User: The target is an archaeal ArsR family transcriptional regulator: MSANASQNTQEQSDRWDPVRELPPSAKLVAKELDHNDRLTQTELAEATLLSTRTIRQAVSRLEAVGAVESRVSFRDARKQLYTLSL

The starting minibinder is: SNNNSISLDKLEKLFNKSPEGKKIVSDVLGQDFSEYKKRVLKIAKKKAKKIGKKAALKLIKKKAKKILKFLLKEDMTEENKESVKKMIKLIEQ

Folding the sequences together gives this model.
């Protein structure tokens, strides 16, 4: 019984493993999406105080490791909404 | 009132008085500081139209402090860590 608690704690702490080696800007974007899901690039830039160029690079890195997904915005098909998939 | 006169000038003065902030934006986040400053001021102006200048300044300071505390957990040189800590204290004034 006691031995299983250690495995569960370790598995919960591994949630962020996919982004561990990414730049600080990408980790910041992932953390913001954990807090405020379904954000546009503009909203991410406002929330993180990062440039839109940095946001595009961060989202691309996060998508490459499967940490973020994009969907077309219901309100404006030209905009994408980003969602944390961790 | 005096609180409504809390302007974006205070935010700009914070940028100008913070060589530590310039170092963080450039060295840790890899961004051009002049461009970053213009964009943050633009964001603050937009927020001020919605929630007032005082609340907008408070919000921007809160976001900046949260970002700085997050960065403090990252690998960086001791010099950059010192800059982050100094910037947190400056924002809290």
């Amino acid at each position: 019984m006691s031995a299983n608690a250690s495995q569960n704690t370790q598995e919960q702490s591994d949630r962020w493993d996919p982004v561990r080696e990414l730049p600080p800007s990408a980790k910041l974007v992932a953390k913001e999406l954990d807090h405020n899901d379904r954000l546009t690039q503009t909203e991410l830039a406002e929330a993180t105080l990062l440039s839109t160029r940095t946001i595009r690079q961060a989202v691309s890195r996060l998508e490459a490791v499967g940490a973020v997904e994009s969907r077309v915005s219901f309100r404006d098909a030209r905009k994408q909404l980003y969602t944390l998939s961790l | 009132s005096n609180n409504n006169s809390i302007s974006l000038d205070k935010l700009e003065k914070l940028f100008n008085k913070s060589p530590e902030g310039k170092k963080i934006v450039s060295d840790v986040l890899g961004q051009d500081f002049s461009e970053y400053k213009k964009r943050v001021l633009k964001i603050a102006k937009k927020k001020a139209k919605k929630i007032g200048k005082k609340a907008a300044l408070k919000l921007i300071k809160k976001k900046a402090k949260k970002i700085l505390k997050f960065l403090l957990k990252e690998d960086m040189t001791e010099e950059n860590k010192e800059s982050v800590k100094k910037m947190i204290k400056l924002i809290e004034q």

Where do they meet?

Advisor: The site centres on the target's loop residues Leu49, Leu50 and Ser51, with its helical Lys27, Leu28, Lys31, Glu46 and Thr48 nearby. The binder covers it mainly with helices 3 and 4, helped by helix 2 and the following loop. All structures and outcomes here are computed rather than measured, with binding predicted from a model's score for the interface.

User: What does mutating the binder's Leu29 to Ala do?

Advisor: Leu29, in helix 2, rests against target Leu50. The mutant ranks far lower than its parent, the best design so far. It has no reliable placement on the target, which suggests that a methyl group is too small to replace leucine here.

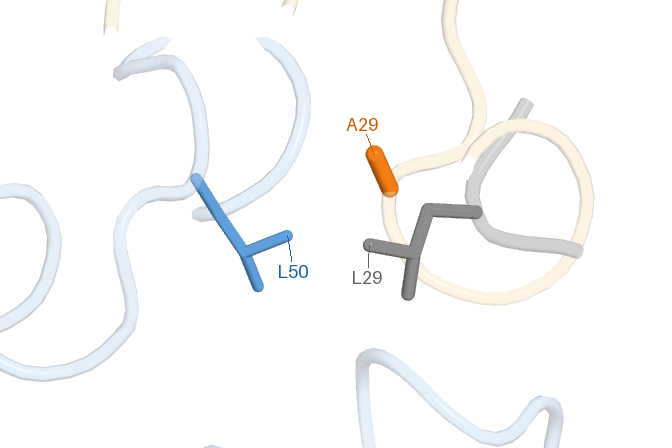
Leu29 to Ala beside target Leu50, with the old side chain gray, the new one orange and target residues blue. Dashes in these pictures mark polar contacts in a single prediction; only those that persist from model to model count as bonds in the text.

User: And Leu29 to Met?

Advisor: This alters the same contact with target Leu50, and it underperforms in silico. Methionine only grazes target Leu28 and Leu50. It probably supplies some of the bulk alanine lacks, but fits less snugly than branched leucine.

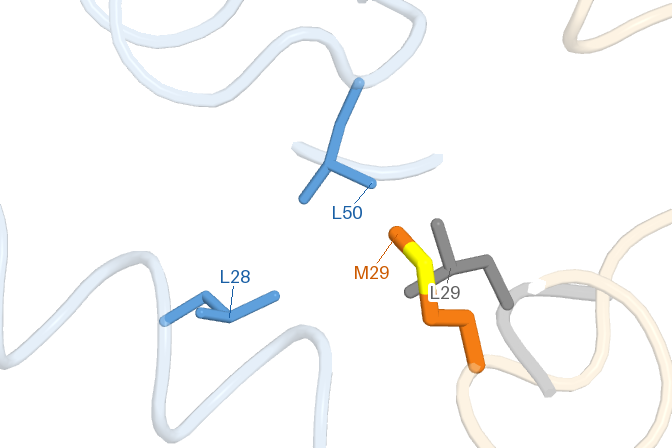
Leu29 to Met, with target Leu28 and Leu50.

User: What about Ala64 to Lys?

Advisor: Ala64, in helix 4, lightly brushes target Leu49. The mutation is predicted to diminish binding sharply, and no dependable pose emerges. A long, charged side chain may not fit so near that leucine.

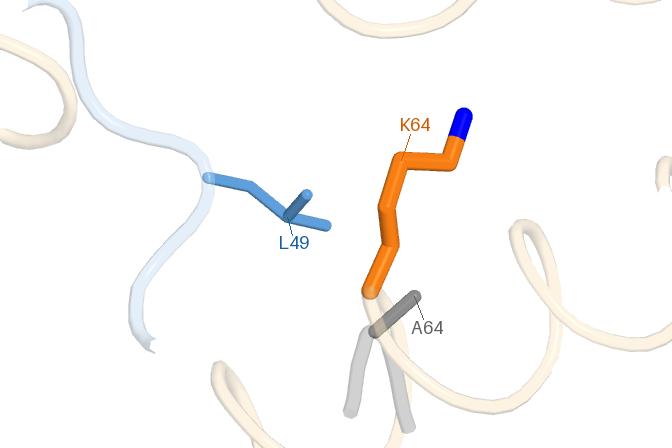
Ala64 to Lys near target Leu49.

User: How does Phe70 to Met fare?

Advisor: Phe70, in helix 4, lies against target Lys27, Leu28 and Lys31. Methionine comes out far behind in the prediction, leaving the binder's placement uncertain. The broad ring likely covers the leucine and the lysines' hydrocarbon stems better than a thin chain can.

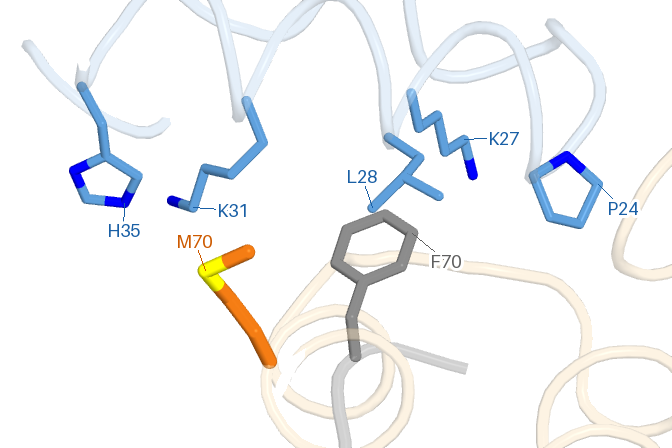
Phe70 to Met among target Pro24, Lys27, Leu28, Lys31 and His35.

User: Suppose Ser7 goes to Thr and Ser18 to Asp?

Advisor: Both are binder loop residues with no lasting hold on the target. The pair is inferior by the score. Neither replacement makes a steady contact either, so the interface doesn't explain the drop.

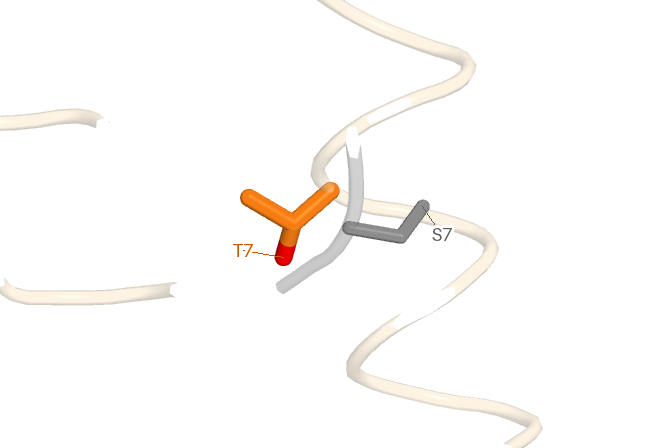
Ser7 to Thr, with the old binder laid onto the new pose and no target residue close enough to draw.

User: What happens with Lys46 to Tyr?

Advisor: The binder's Lys46, in helix 3, just reaches the target's Glu46. The mutant ranks about level, so the parent stays. Tyrosine finds no steady partner, and the faint original contact seems to matter little.

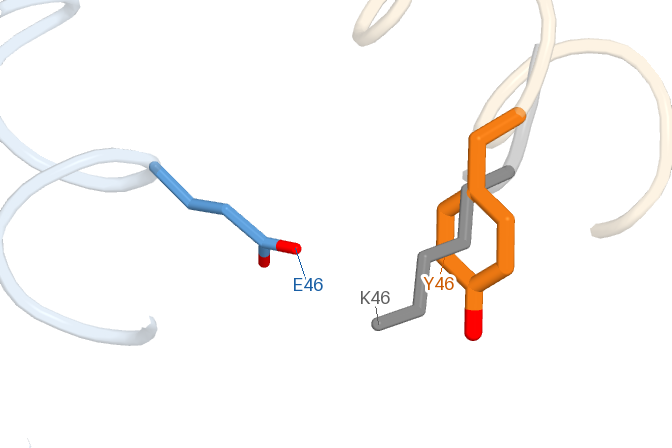
Binder Lys46 to Tyr, with target Glu46.

User: And Ile43 to Ser with Lys66 to Ile?

Advisor: Ile43 in helix 3 leans on target Glu46, while Lys66 in helix 4 skims target Glu32. This variant ranks lower and cannot be placed with confidence. Lost packing or a lost positive charge could be responsible, but this round cannot separate them.

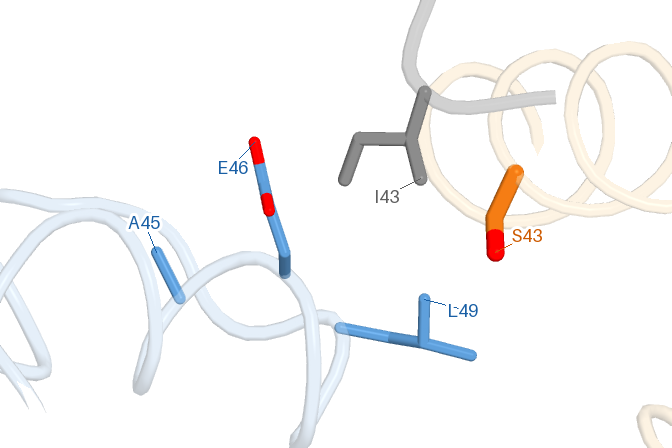
Ile43 to Ser, with target Ala45, Glu46 and Leu49.

User: What of Asp9 to Asn with Tyr36 to Phe?

Advisor: Asp9 in helix 1 has no regular target contact, and Tyr36 in helix 3 sits against target Leu49. The pair outperforms the parent in silico and replaces it. Asn9 stays off the interface, while Phe36 keeps the leucine contact. Dropping the hydroxyl may suit that nonpolar neighbour, though neither mutation is tested alone.

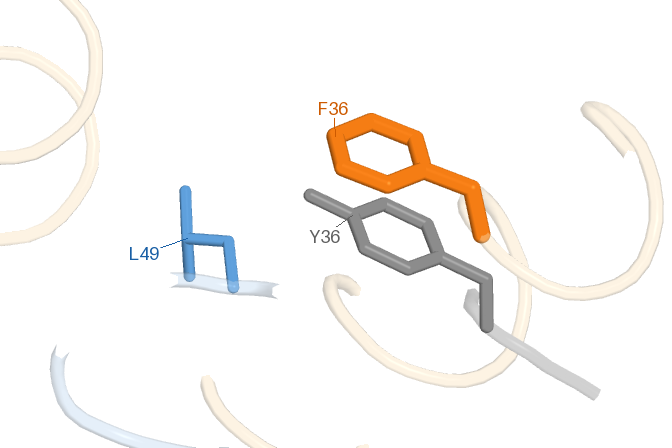
Tyr36 to Phe beside target Leu49.

User: How about Lys63 to Arg?

Advisor: Lys63, in helix 4, lies along target Leu49. The prediction is essentially unchanged, and lysine is retained. Arginine touches target Ala47 and hydrogen-bonds to the backbone of target Glu46. Binder Lys47 and Lys66 gain salt bridges to target Glu46 and Glu32, respectively, while binder Gln31 loses its hydrogen bond to target Ser51. The gains and losses may cancel.

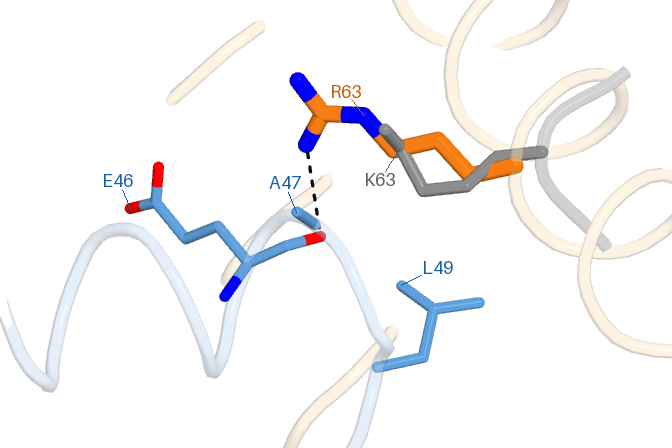
Lys63 to Arg, with target Glu46, Ala47 and Leu49.

User: What does Arg39 to Asn do?

Advisor: In the parent, Arg39 of helix 3 meets target Leu50 and Ser51 and hydrogen-bonds to the backbone of target Leu49. Asparagine is superior by the score and is carried forward. It bonds to the backbone of target Leu50 and still touches Ser51. Binder Glu35 also reaches that serine and forms a salt bridge with target Arg53, so the shorter side chain may let its neighbour approach.

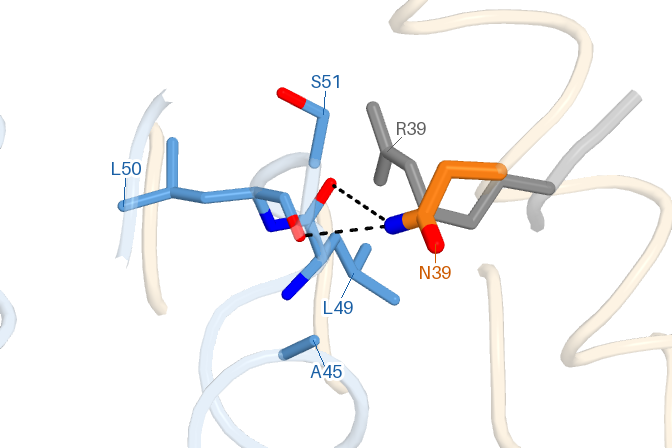
Arg39 to Asn, with target Ala45, Leu49, Leu50 and Ser51.

User: And Ile60 to Trp together with Phe70 to Met?

Advisor: Both are in helix 4, where Ile60 grazes target Leu49 and Phe70 covers target Lys27, Leu28 and Lys31. The combination ranks far lower. Trp60 presses on target Leu49 and binder Lys63 gains a bond to the target backbone, but Met70 loses target Lys27. Given its earlier result alone, Met70 is the likelier cause.

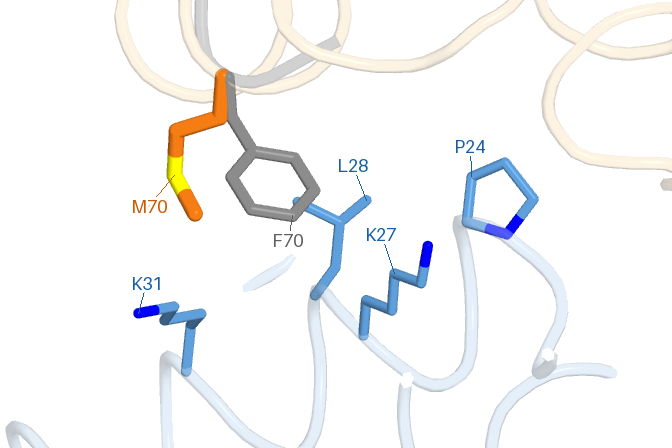
Phe70 to Met, with target Pro24, Lys27, Leu28 and Lys31.

User: What about Lys63 to Met?

Advisor: Lys63 rests on target Leu49. The variant roughly ties by the score and is not adopted. Methionine contacts target Ala47 and Leu49, and binder Lys46 settles against target Glu46, while binder Glu35 slips off target Ser51. With lysine, arginine and methionine faring alike, position 63 apparently needs no charge.

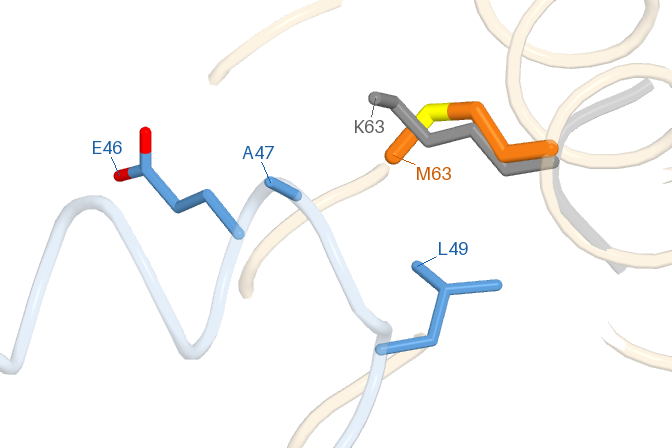
Lys63 to Met near target Glu46, Ala47 and Leu49.

User: How do Val28 to Trp and Leu29 to Tyr fare?

Advisor: These helix 2 residues touch target Pro24 and Leu50, respectively. Together the mutations underperform badly in silico. Both rings keep those partners, while binder Glu35 loses its packing against target Ser51. The contacts hardly explain so large a fall, though the added bulk may strain the fit.

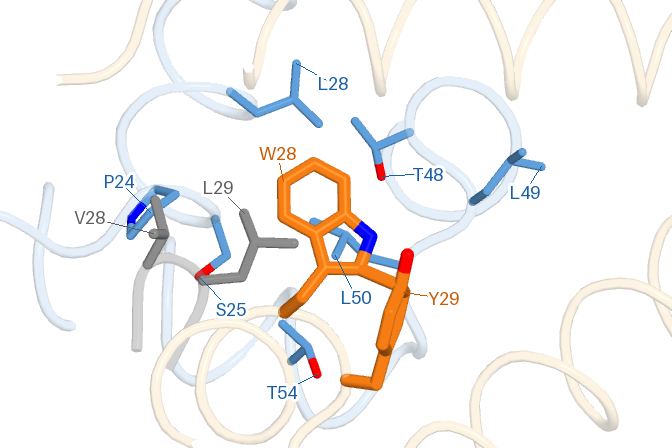
Leu29 to Tyr and Val28 to Trp near target Pro24, Leu28 and Leu50, with the old binder laid onto the new pose.

User: And Gln31 to Ile with Glu35 to Asp?

Advisor: The binder's loop residue Gln31 contacts target Leu50 and hydrogen-bonds to target Ser51 and Thr54. Glu35, in helix 3, touches that serine and pairs with target Arg53. Predicted binding holds about steady, and the parent stays. Ile31 only brushes target Leu50 and Thr54, Asp35 has no stable partner, and binder Val28 and Leu29 lose their packing. These polar links appear dispensable, perhaps because water competes for them.

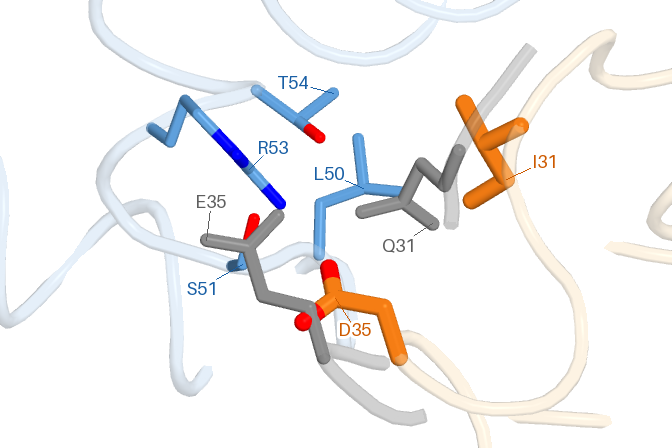
Gln31 to Ile and Glu35 to Asp, with target Leu50, Ser51, Arg53 and Thr54.

User: What about Asn39 to Arg with Asp75 to Tyr?

Advisor: Asn39 bonds to the backbone of target Leu50 and touches Ser51, while Asp75 in helix 4 has no steady partner. This pair comes out ahead in the prediction and becomes the parent. Arg39 keeps the backbone bond and lies against target Ala45, Leu49 and Leu50. Tyr75 and binder Leu71 both gain contact with target Pro24. Binder Leu29 and Lys63 add hydrogen bonds, though Val28, Leu29 and Gln31 lose packing. Since Arg39 merely undoes an earlier gain, the likely benefit is tyrosine's ring covering the proline.

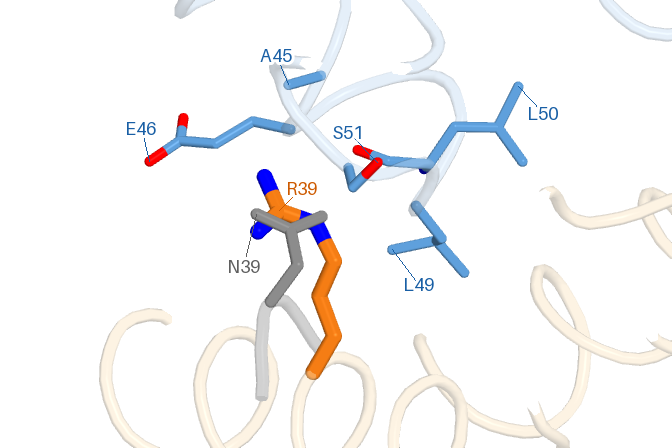
Asn39 to Arg, with target Ala45, Glu46, Leu49, Leu50 and Ser51.

User: What happens with Ile67 to Leu and Leu71 to Phe?

Advisor: In helix 4, Ile67 sits on target Thr48 and Leu49, and Leu71 on target Pro24 and Leu28. The change is predicted to diminish binding. Leu67 loses the threonine, while Phe71 adds target Ser25 and Leu50. Binder Val28 gains contacts, but Leu29 and Arg39 lose their hydrogen bonds. The larger ring may nudge the binder out of position.

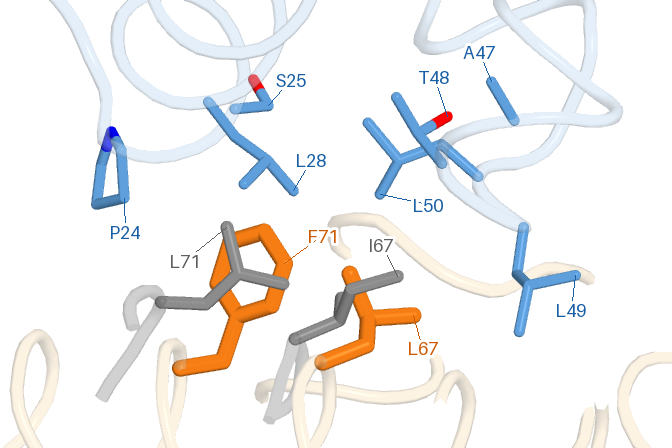
Leu71 to Phe and Ile67 to Leu, with target Pro24, Ser25, Leu28, Thr48, Leu49 and Leu50.

User: And Arg39 to Tyr with Leu71 to Phe?

Advisor: Arg39 spans target Ala45, Leu49 and Leu50, and Leu71 meets target Pro24 and Leu28. The result is inferior by the score. Tyr39 bonds to the backbone of target Ala45 and touches Leu49, and Phe71 again widens its reach. However, binder Leu29 and Lys63 lose hydrogen bonds, and Glu74 loses packing against target Lys27. Phe71 is a shared suspect in both rounds, but is never isolated.

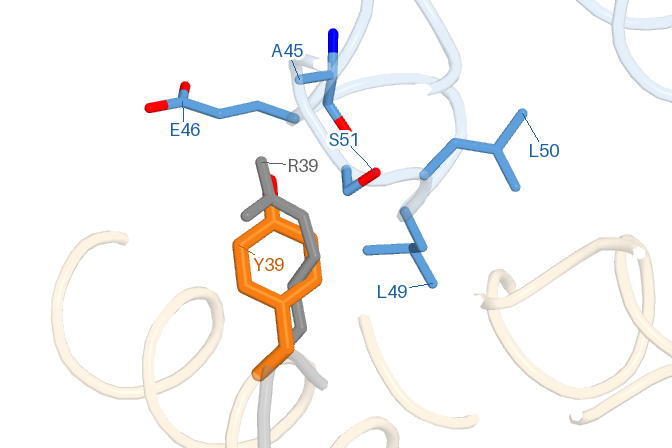
Arg39 to Tyr, with target Ala45, Glu46, Leu49, Leu50 and Ser51.

User: How about Ile43 to Leu with Leu71 to Glu?

Advisor: Ile43 contacts target Glu46 and Leu49, while Leu71 covers target Pro24 and Leu28. The variant comes out far behind in the prediction. Leu43 keeps only the leucine contact, and Glu71 retains both partners. Placing a charge against that nonpolar patch is probably costly, although Leu43 may contribute.

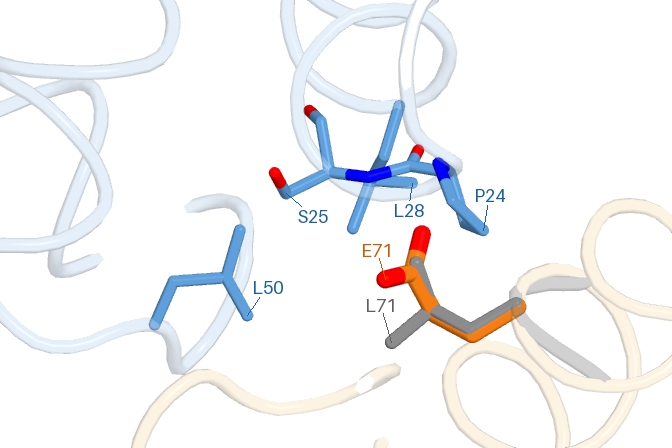
Leu71 to Glu, with target Pro24, Ser25, Leu28 and Leu50.

User: Which design is best overall?

Advisor: The one carrying Asp9 to Asn, Tyr36 to Phe and Asp75 to Tyr, with position 39 back at arginine. It ranks far higher than the start, and its predicted interface is confident.

Its sequence is: SNNNSISLNKLEKLFNKSPEGKKIVSDVLGQDFSEFKKRVLKIAKKKAKKIGKKAALKLIKKKAKKILKFLLKEYMTEENKESVKKMIKLIEQ

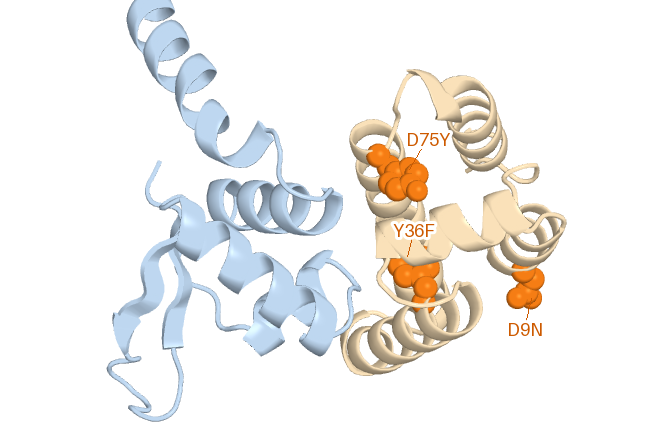
The final complex, with the target pale blue, the binder pale orange and side chains that differ from the start as orange spheres.

User: So what does this target want from a binder?

Advisor: The predictions favor nonpolar cover over two patches. Binder Phe36, Ile43 and Ile67 surround target Leu49. Binder Phe70, Leu71 and Tyr75 cover the target's helical face around Pro24 and Leu28, with rings apparently suiting positions 70 and 75 and a medium aliphatic chain suiting 71. Alongside, binder Glu74 and Lys46 form salt bridges with target Lys27 and Glu46, though Lys46 seems replaceable. Position 39 accommodates arginine or asparagine, each donating a hydrogen bond to the target loop's backbone. Leucine fares best of the residues tried at 29, while 63 tolerates several long side chains.

The predictions argue against shrinking Leu29, putting lysine at 64 or trading Phe70 for methionine. Paired mutations also caution, less directly, against large rings at 28 and 29, serine at 43, and glutamate or phenylalanine at 71. Extra contacts alone do not ensure stronger predicted binding.